An arginine on one of the target's helices sat between the two chains of the starting antibody, with a glutamate from each paired against it. The target was a GNAT family acetyltransferase from Hyphomicrobiales, and the binder was an antibody Fv.

Target sequence: MNFAITEIEGEADDFAASLNAMLDAAALELDKPFIETPLHLRADAGDGALIGGLAACTMQGWLFVRYLVVAEGRRGSGLGRAMMLRAEEIARDRGLVGVYLDTFDFQAPRFYASMGYIECGRLPAAGGAPQRIWFAKTFQTSE

Starting design: VH: DVQLQESGPGLVKPSQSLSLTCSVTGYSITNPGLWSWIRQFPGNKLEWMGYITYNGNTLFNPSLKSRFSITRDTSKNQFFLKLNSVTTEDTATYYCTRENGDIPAIDFWGQGTSVTVSS VL: DIQLTQTTSSLSASLGDRVTISCRASQDVNKYLNWYQQKPDGTVKLLIYYSSNLQSGVPSRFTASGSGRDYSLAISNLEQEDIATYFCQQESSSTATFGGGTKLEIK

Structure prediction before any mutation:
């Protein structure tokens, strides 16, 4: 079996897009298509200044929170909790099974625990590199 | 105003289990937050023992080696400490606490209850 | 785990003085460092969170700063009610740890 492996220089946006398309086609053949719907929340002060935000998308039945940011001077205001609760409400309304995210061990690690998220994985400690940690929360099927 | 109050026996014999209750008023333990136990040894050293979250998830200090558990009764707005196989080294003042998820700090402490492990 | 060192275990000062209490972490805690006051009767209150933020209801004569591994709490215009032991505490990891405490006495 002959093949060659080469590194591509630069951003290579077209190449990455072609790989994504190949993965999309494979997932569709398994009847598990990647259908991603964005969910973005914006928080503004009374004067209109941006003071926080949340960027997420649906991911195979889950809400994946990609970014959650609270402005430096607004910690302790309840904004991070409010944005997460709003995102969870929308995720429930969309019929999603839960929310997941990842964060580094040097970012507010107890915040997600306080919101009811469970750590479901982390990179091992190695060479002083910070550990990335995955958190998830499933919605109870209500009764 | 949130208030936490510890209760339980002040004296426990070695090898028995220590059980303490934290009674919470002014805030439901089913609202977001971390509900924790912290103890202070003779000589002032503080040790975080673990938490239970508002939805029942737990995390414990590994130093307690599975001797320790936290449970709750949401209908009474209480959470509990159980520490098995105690020794004289478990003699301490025990505090129950709340950590608000909005700030990365312990914002409410109980008054503390003194526990002596002695024959 | 992350160790916090308060090298000064006790301080003596006069009413009206300014004092500074230091806390050094064994690794970078990224400003996730808090300060607590424990009164002689054992009651504990949060003073400062996230390195420098003053908790509601705490007098403005309490200030704090720091980053990385080095943090400090300053108390100006010392009053009799400031007789207490002061603890730093880190929230940079999933387990919380505390400094050994600094006891403040006023003469």
């Amino acid at each position: 079996m002959n093949f060659a492996i080469t590194e591509i220089e630069g951003e290579a946006d077209d190449f990455a897009a072609s790989l994504n398309a190949m993965l999309d086609a494979a997932a569709l053949e398994l009847d598990k298509p990647f259908i991603e719907t964005p969910l973005h929340l914006r928080a503004d002060a009374g004067d209109g200044a941006l003071i926080g935000g949340l960027a997420a998308c649906t991911m195979q039945g889950w809400l994946f929170v990609r970014y959650l940011v609270v402005a430096e001077g607004r910690r302790g205001s309840g904004l991070g909790r409010a944005m997460m609760l709003r995102a969870e409400e929308i995720a429930r309304d969309r019929g999603l099974v839960g929310v997941y995210l990842d964060t580094f061990d040097f970012q507010a690690p107890r915040f997600y625990a306080s919101m009811g998220y469970i750590e479901c994985g982390r990179l091992p400690a190695a060479g002083g590199a910070p550990q990335r940690i995955w958190f998830a929360k499933t919605f109870q099927t209500s009764e | 105003d949130v208030q936490l109050q510890e209760s339980g026996p002040g004296l426990v014999k070695p090898s028995q289990s220590l059980s303490l209750t934290c009674s919470v008023t002014g805030y439901s333990i089913t609202n977001p937050g971390l509900w924790s136990w912290i103890r202070q040894f003779p000589g002032n050293k503080l040790e975080w023992m673990g938490y239970i979250t508002y939805n029942g998830n737990t995390l414990f200090n590994p130093s307690l080696k599975s001797r320790f558990s936290i449970t709750r009764d949401t209908s009474k707005n209480q959470f509990f400490l159980k520490l098995n196989s105690v020794t004289t080294e478990d003699t301490a003042t025990y505090y129950c606490t709340r950590e608000n998820g909005d700030i990365p700090a312990i914002d409410f402490w109980g008054q503390g209850t003194s526990v002596t492990v002695s024959s | 785990d992350i160790q916090l060192t308060q090298t000064t275990s006790s301080l003596s000062a006069s009413l009206g003085d300014r004092v500074t209490i230091s806390c050094r972490a064994s690794q970078d805690v990224n400003k996730y460092l808090n300060w607590y006051q424990q009164k002689p009767d054992g009651t504990v209150k949060l003073l400062i969170y996230y390195s420098s933020n003053l908790q509601s209801g705490v007098p403005s004569r309490f200030t704090a700063s720091g980053s990385g591994r080095d943090y400090s709490l300053a108390i100006s215009n010392l009053e009799q009610e400031d007789i207490a032991t002061y603890f730093c505490q880190q929230e940079s990891s999933s387990t919380a740890t505390f400094g050994g405490g600094t006891k403040l006495e006023i003469k």

All structures and outcomes described here were computed, and none was tested by experiment. Numbering runs sequentially along each chain, and numbered residues without a heavy-chain or light-chain label belong to the target.

The arginine was Arg110, held by heavy-chain Glu99 and light-chain Glu91. Around it, the heavy chain reached Arg81, the loop at Gly76 and Gly78, and the stretch from Ala113 to Ile118, while the light chain lay against Phe106 to Ala108. A script chose the swaps, applying each set to the working design, the best found up to that point.

The first design made heavy-chain P32F, at a CDR-H1 proline that rested on Arg81. It scored about level with the start and was not kept. The phenylalanine reached Leu85 as well as Arg81, but that added contact brought no clear benefit.

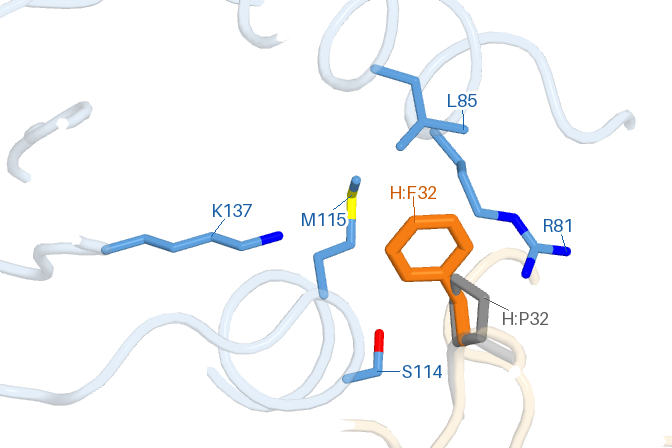
Heavy-chain P32F near Arg81 and Leu85, with the old side chain in gray, the new one in orange and target residues in blue. In every panel, a dashed line is a polar contact in that particular model; the text goes by what most predictions agree on, which may be fewer bonds.

Heavy-chain E99D+P104L changed two CDR-H3 residues: the glutamate paired with Arg110, and a proline with no lasting target contact. Predicted affinity was higher, and this became the working design. The shorter aspartate kept the salt bridge, and the leucine lay against Arg110 and Phe111. Light-chain Lys31 and Tyr50 gained polar contacts with Glu72, and light-chain Ser92 a backbone hydrogen bond with Ala108, while heavy-chain Asp102 lost its backbone bond to Gly76. New nonpolar packing and a small resettling of the antibody may both have helped, though neither swap was tested alone.

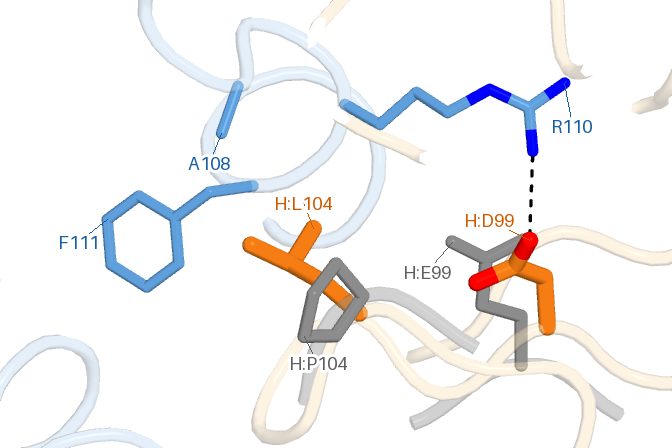
Heavy-chain E99D+P104L beside Ala108, Arg110 and Phe111.

Heavy-chain P32F was then tried on this background, where the proline only grazed Ser114. The modelled interaction got stronger, and the swap was carried forward. The ring again covered Arg81 and Leu85, a suitable surface because an arginine's stem is nonpolar, like a leucine. With the proline no longer on Arg81, there was probably more for the ring to add.

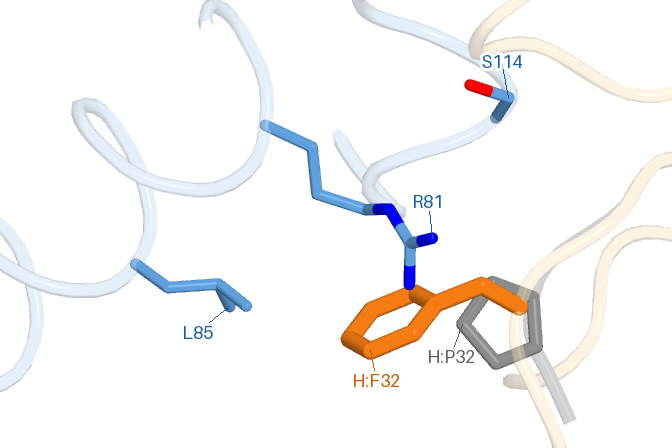
Heavy-chain P32F with Arg81, Leu85 and Ser114.

Heavy-chain D99N + light-chain Y50V replaced the aspartate bridging to Arg110 and a CDR-L2 tyrosine that lay against Glu72 and Arg75 and hydrogen-bonded to both. The design scored far below the working design, and no reliable binding arrangement emerged. Asparagine lacks the charge and valine lacks the ring's reach, so either loss could have been responsible.

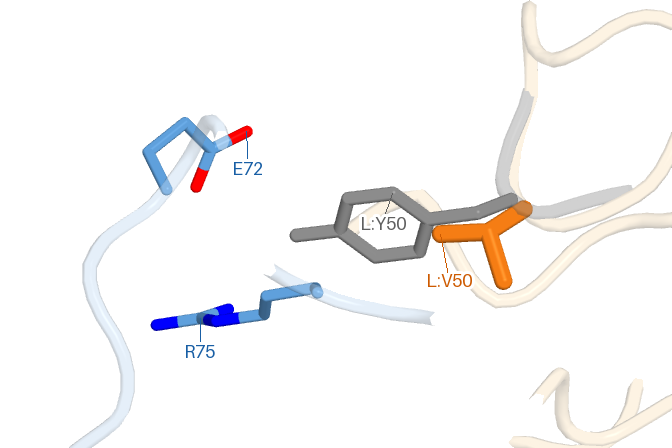
Light-chain Y50V near Glu72 and Arg75, laid onto the earlier design's pose.

Next came heavy-chain D102E + light-chain K31N+S94M. The aspartate had touched Gly78 and paired with Arg81, the lysine had paired with Glu72, and the serine had bonded to Arg110 through its backbone. Predicted affinity was lower. The glutamate kept the Arg81 bridge, and the methionine kept the backbone bond while packing against Pro109 and Arg110, but the asparagine made no stable contact. Losing the Glu72 salt bridge was a plausible cost, although the swaps could not be separated.

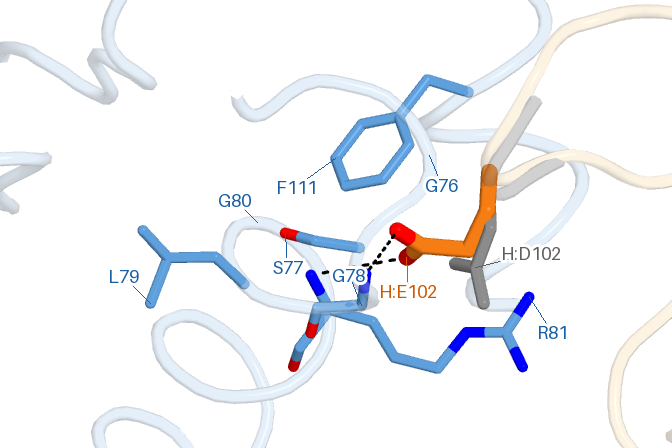
Heavy-chain D102E among Gly76 to Arg81 and Phe111.

Heavy-chain T53L+G101W+D102E altered a threonine that brushed Ala113, a glycine just within reach of Phe111 and Ser114, and the aspartate paired with Arg81. The modelled interaction became much weaker, and the antibody could not be placed with confidence. All three side chains grew, so crowding was a reasonable suspect, particularly with tryptophan replacing glycine.

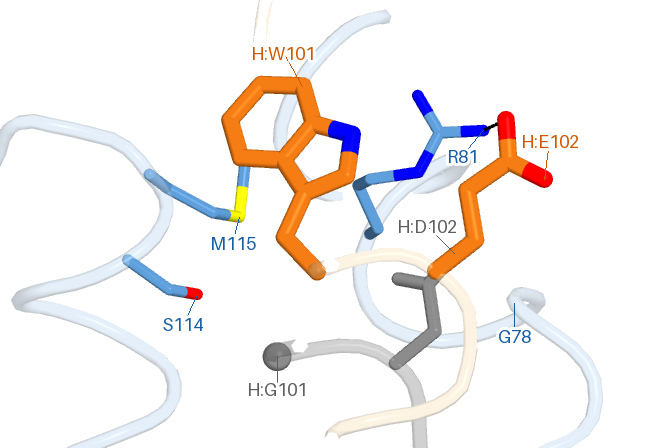
Heavy-chain G101W and D102E with Gly78, Arg81, Ser114 and Met115.

In light-chain N30E+S94Q+A96K, the asparagine had held no consistent contact, the serine had made the backbone bond to Arg110, and the alanine had lightly touched that arginine. The set was expected to reduce affinity sharply, and it left no trustworthy model of the complex. A lysine so near Arg110 may have repelled it or competed for its acidic partners.

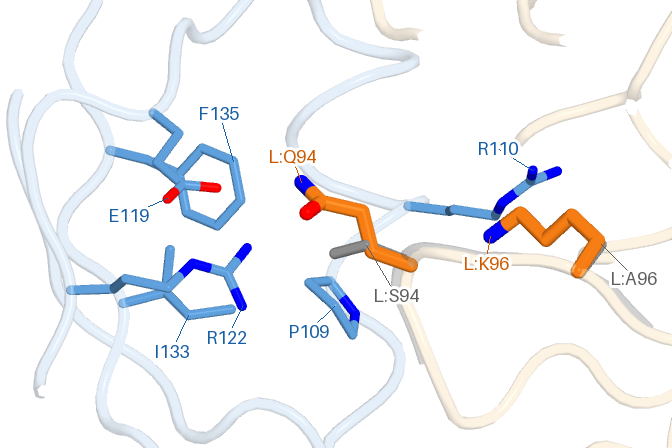
Light-chain S94Q and A96K near Pro109, Arg110 and Glu119, laid onto the earlier design's pose.

Light-chain S51A removed the hydroxyl from a CDR-L2 serine that had no regular contact with the target. Predicted affinity was essentially unchanged, and the swap was not adopted. The alanine also stayed clear, as would suit a position outside the interface.

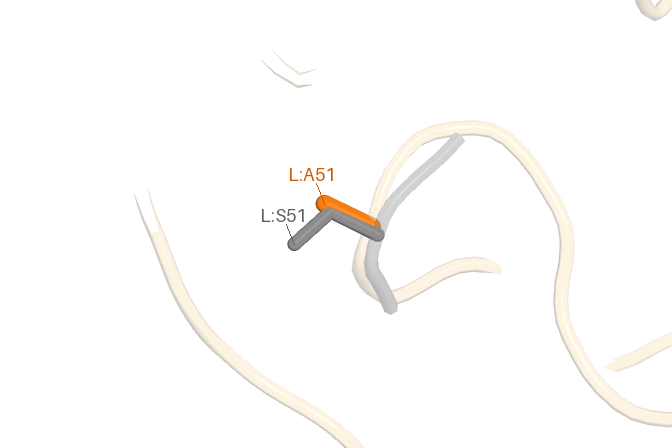
Light-chain S51A, with no target residue close enough to be drawn.

Light-chain Y50W enlarged the ring that rested on, and hydrogen-bonded to, Glu72 and Arg75. It scored about the same as the working design, so the tyrosine stayed. Tryptophan kept the packing on both residues without either hydrogen bond, suggesting that a broad aromatic face could do the job here.

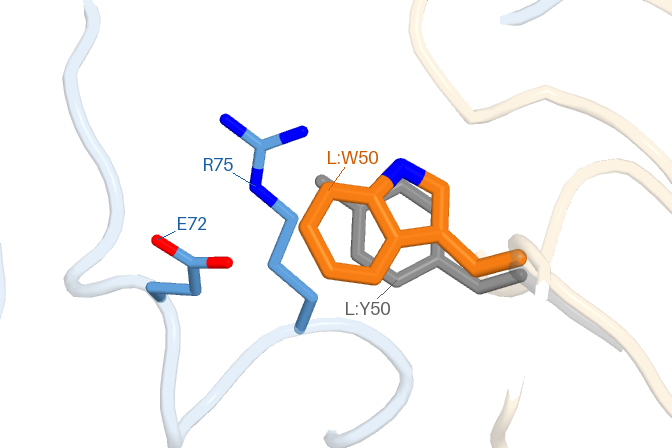
Light-chain Y50W against Glu72 and Arg75.

Heavy-chain G101F+D102F put rings in place of the glycine near Phe111 and Ser114 and the aspartate paired with Arg81. Predicted affinity was far lower, with no dependable structure from which to read contacts. The pair removed a complementary charge and added bulk where the glycine may have allowed a tight turn or close approach.

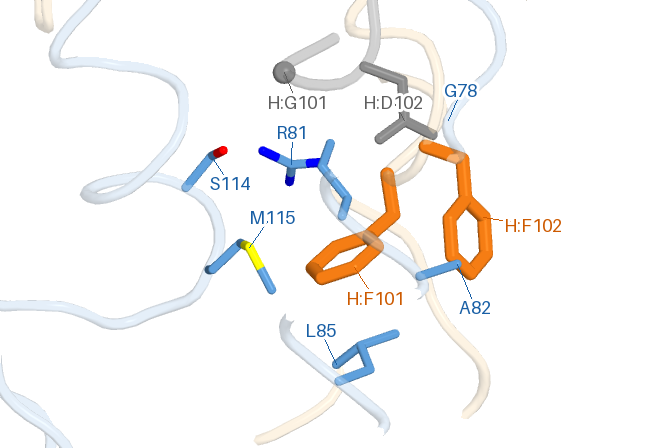
Heavy-chain G101F+D102F with Gly78, Arg81, Leu85 and Ser114.

Light-chain Y49F+S93R+S94R changed a framework tyrosine that skimmed Gly76, a CDR-L3 serine at the edge of Asp105, Pro109 and Arg110, and the serine bonded to Arg110. The design scored far below the working design. The phenylalanine still only skimmed Gly76, and light-chain Arg93 packed against Phe106. Light-chain Arg94 kept the backbone bond, reached Pro109 and Ile133 and paired with Glu119, but also came close to Arg122. Extra positive charge near the target's arginines may have outweighed those new contacts.

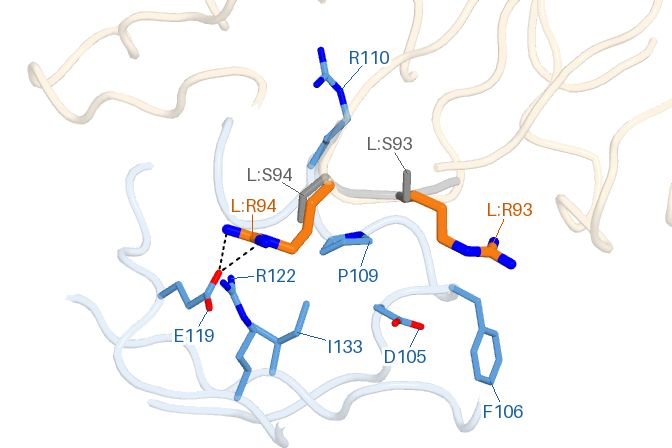
Light-chain S93R and S94R with Phe106, Arg110, Glu119 and Arg122.

Heavy-chain D102E + light-chain S94V revisited the aspartate on Gly78 and Arg81 and the serine bonded to Arg110. The modelled interaction got weaker. The glutamate hydrogen-bonded to the backbone of Gly78 and Arg81 but no longer formed the salt bridge, while the valine kept the Arg110 bond and touched Pro109. The lost bridge may have mattered, but the earlier design that changed both positions had kept it and also declined, so poor fit at either position remained possible.

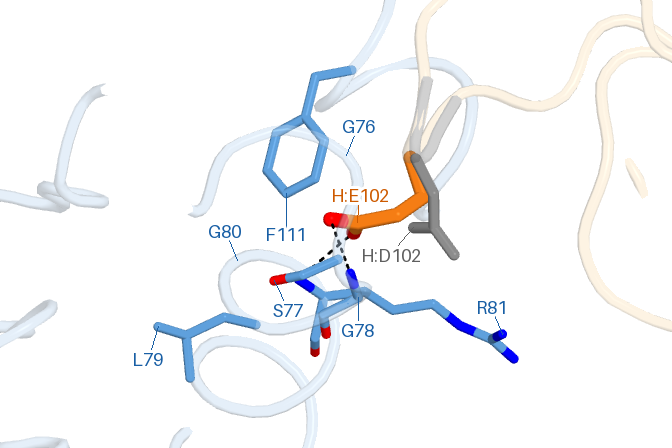
Heavy-chain D102E beside Gly78, Arg81 and neighboring residues.

Heavy-chain G33L added a side chain to a CDR-H1 glycine that was only marginally in contact with Ser114. This was expected to reduce affinity. The leucine formed a backbone hydrogen bond with Ser114, and heavy-chain Leu104 reached Ala108, but heavy-chain Phe32 came off Arg81. The added bulk probably disturbed the loop that positioned that ring.

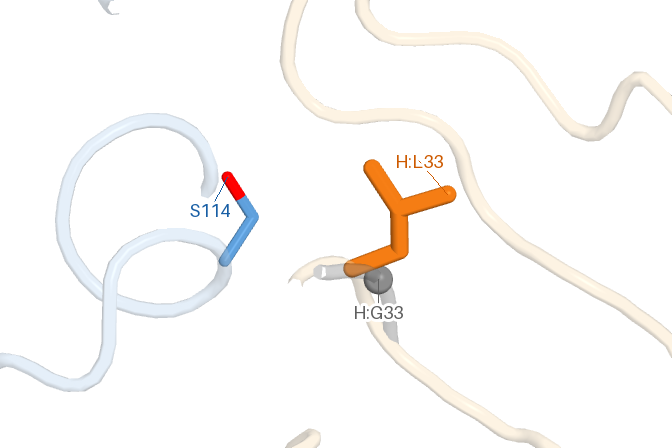
Heavy-chain G33L next to Ser114.

Heavy-chain G101R+D102Y again replaced the glycine by Phe111 and Ser114 and the acidic partner of Arg81. The modelled interaction became far weaker, and the binding position was uncertain. Large side chains at heavy-chain position 101 had now fared badly whether aromatic or charged, which pointed to limited room, although the neighboring aspartate had changed each time too.

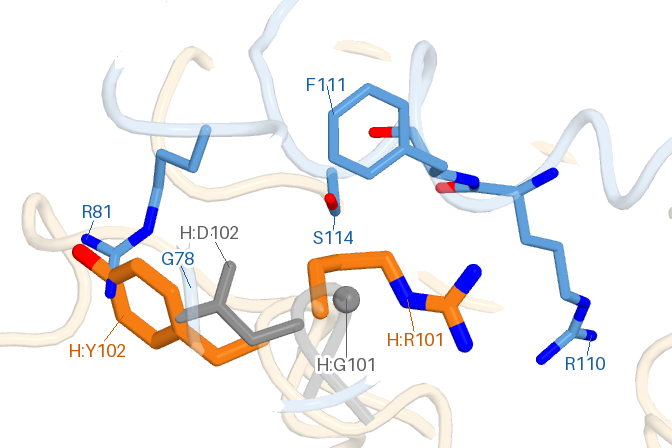
Heavy-chain G101R+D102Y near Arg81, Arg110 and Phe111, laid onto the earlier design's pose.

Heavy-chain Y54M+I103L + light-chain S93T touched three loops. The tyrosine had packed against Met115 and Gly116 and hydrogen-bonded to Lys137 and the Met115 backbone, the isoleucine had rested on Gly76, and the serine had grazed Asp105, Pro109 and Arg110. Predicted affinity was higher, and all three swaps were kept. The methionine retained the packing without the hydrogen bonds, while the leucine and threonine matched their predecessors' contacts. Heavy-chain Gly33 gained a backbone bond with Ser114 and heavy-chain Leu104 reached Ala108, although heavy-chain Asn57 lost its bond to Gly116 and heavy-chain Tyr51 left Ala113. These mixed changes did not clearly explain the gain or single out a swap.

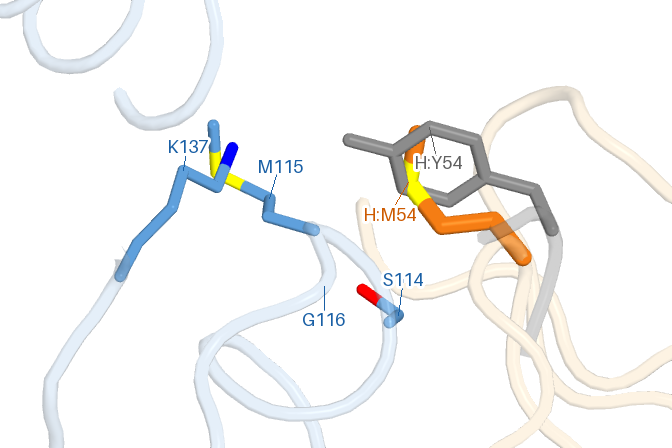
Heavy-chain Y54M with Ser114, Met115, Gly116 and Lys137.

That design was the best overall, with a confidently modelled interface and a predicted affinity far higher than the start's. It carried heavy-chain P32F+Y54M+E99D+I103L+P104L and light-chain S93T.

Final design: VH: DVQLQESGPGLVKPSQSLSLTCSVTGYSITNFGLWSWIRQFPGNKLEWMGYITMNGNTLFNPSLKSRFSITRDTSKNQFFLKLNSVTTEDTATYYCTRDNGDLLAIDFWGQGTSVTVSS VL: DIQLTQTTSSLSASLGDRVTISCRASQDVNKYLNWYQQKPDGTVKLLIYYSSNLQSGVPSRFTASGSGRDYSLAISNLEQEDIATYFCQQESTSTATFGGGTKLEIK

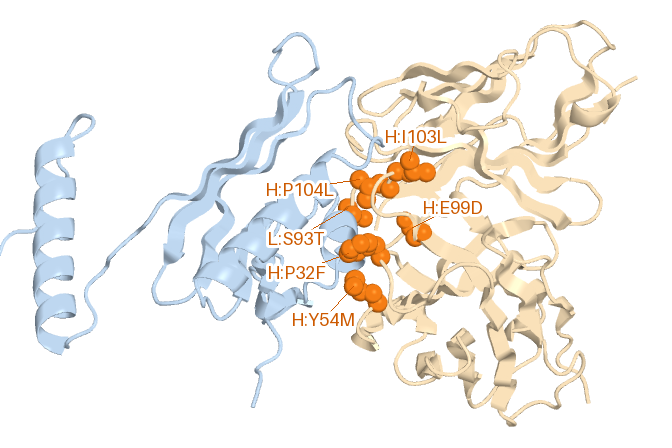
The whole final complex, with the target in pale blue, the binder in pale orange and side chains that differ from the start as orange spheres.

The predictions favored a binder that held Arg110 between two acids, heavy-chain Asp99 and light-chain Glu91, with heavy-chain Leu34 and Leu104 packed alongside. Arg81 was best met by heavy-chain Asp102 and by heavy-chain Phe32, whose ring also covered Leu85 and Met115. Glu72 suited the positive charge of light-chain Lys31 and, together with Arg75, an aromatic ring at light-chain position 50. Nonpolar side chains sufficed at heavy-chain 54, against Met115 and Gly116, and at heavy-chain 103, against Gly76.

The predictions also favored keeping glycine at heavy-chain 33 and 101 and serine at light-chain 94. They argued against removing the charges that faced Arg110, Arg81 and Glu72, lengthening heavy-chain Asp102, or adding positive charge to CDR-L3 near Arg110 and Arg122. Of these cautions, only the one about heavy-chain Gly33 rested on a swap tested alone.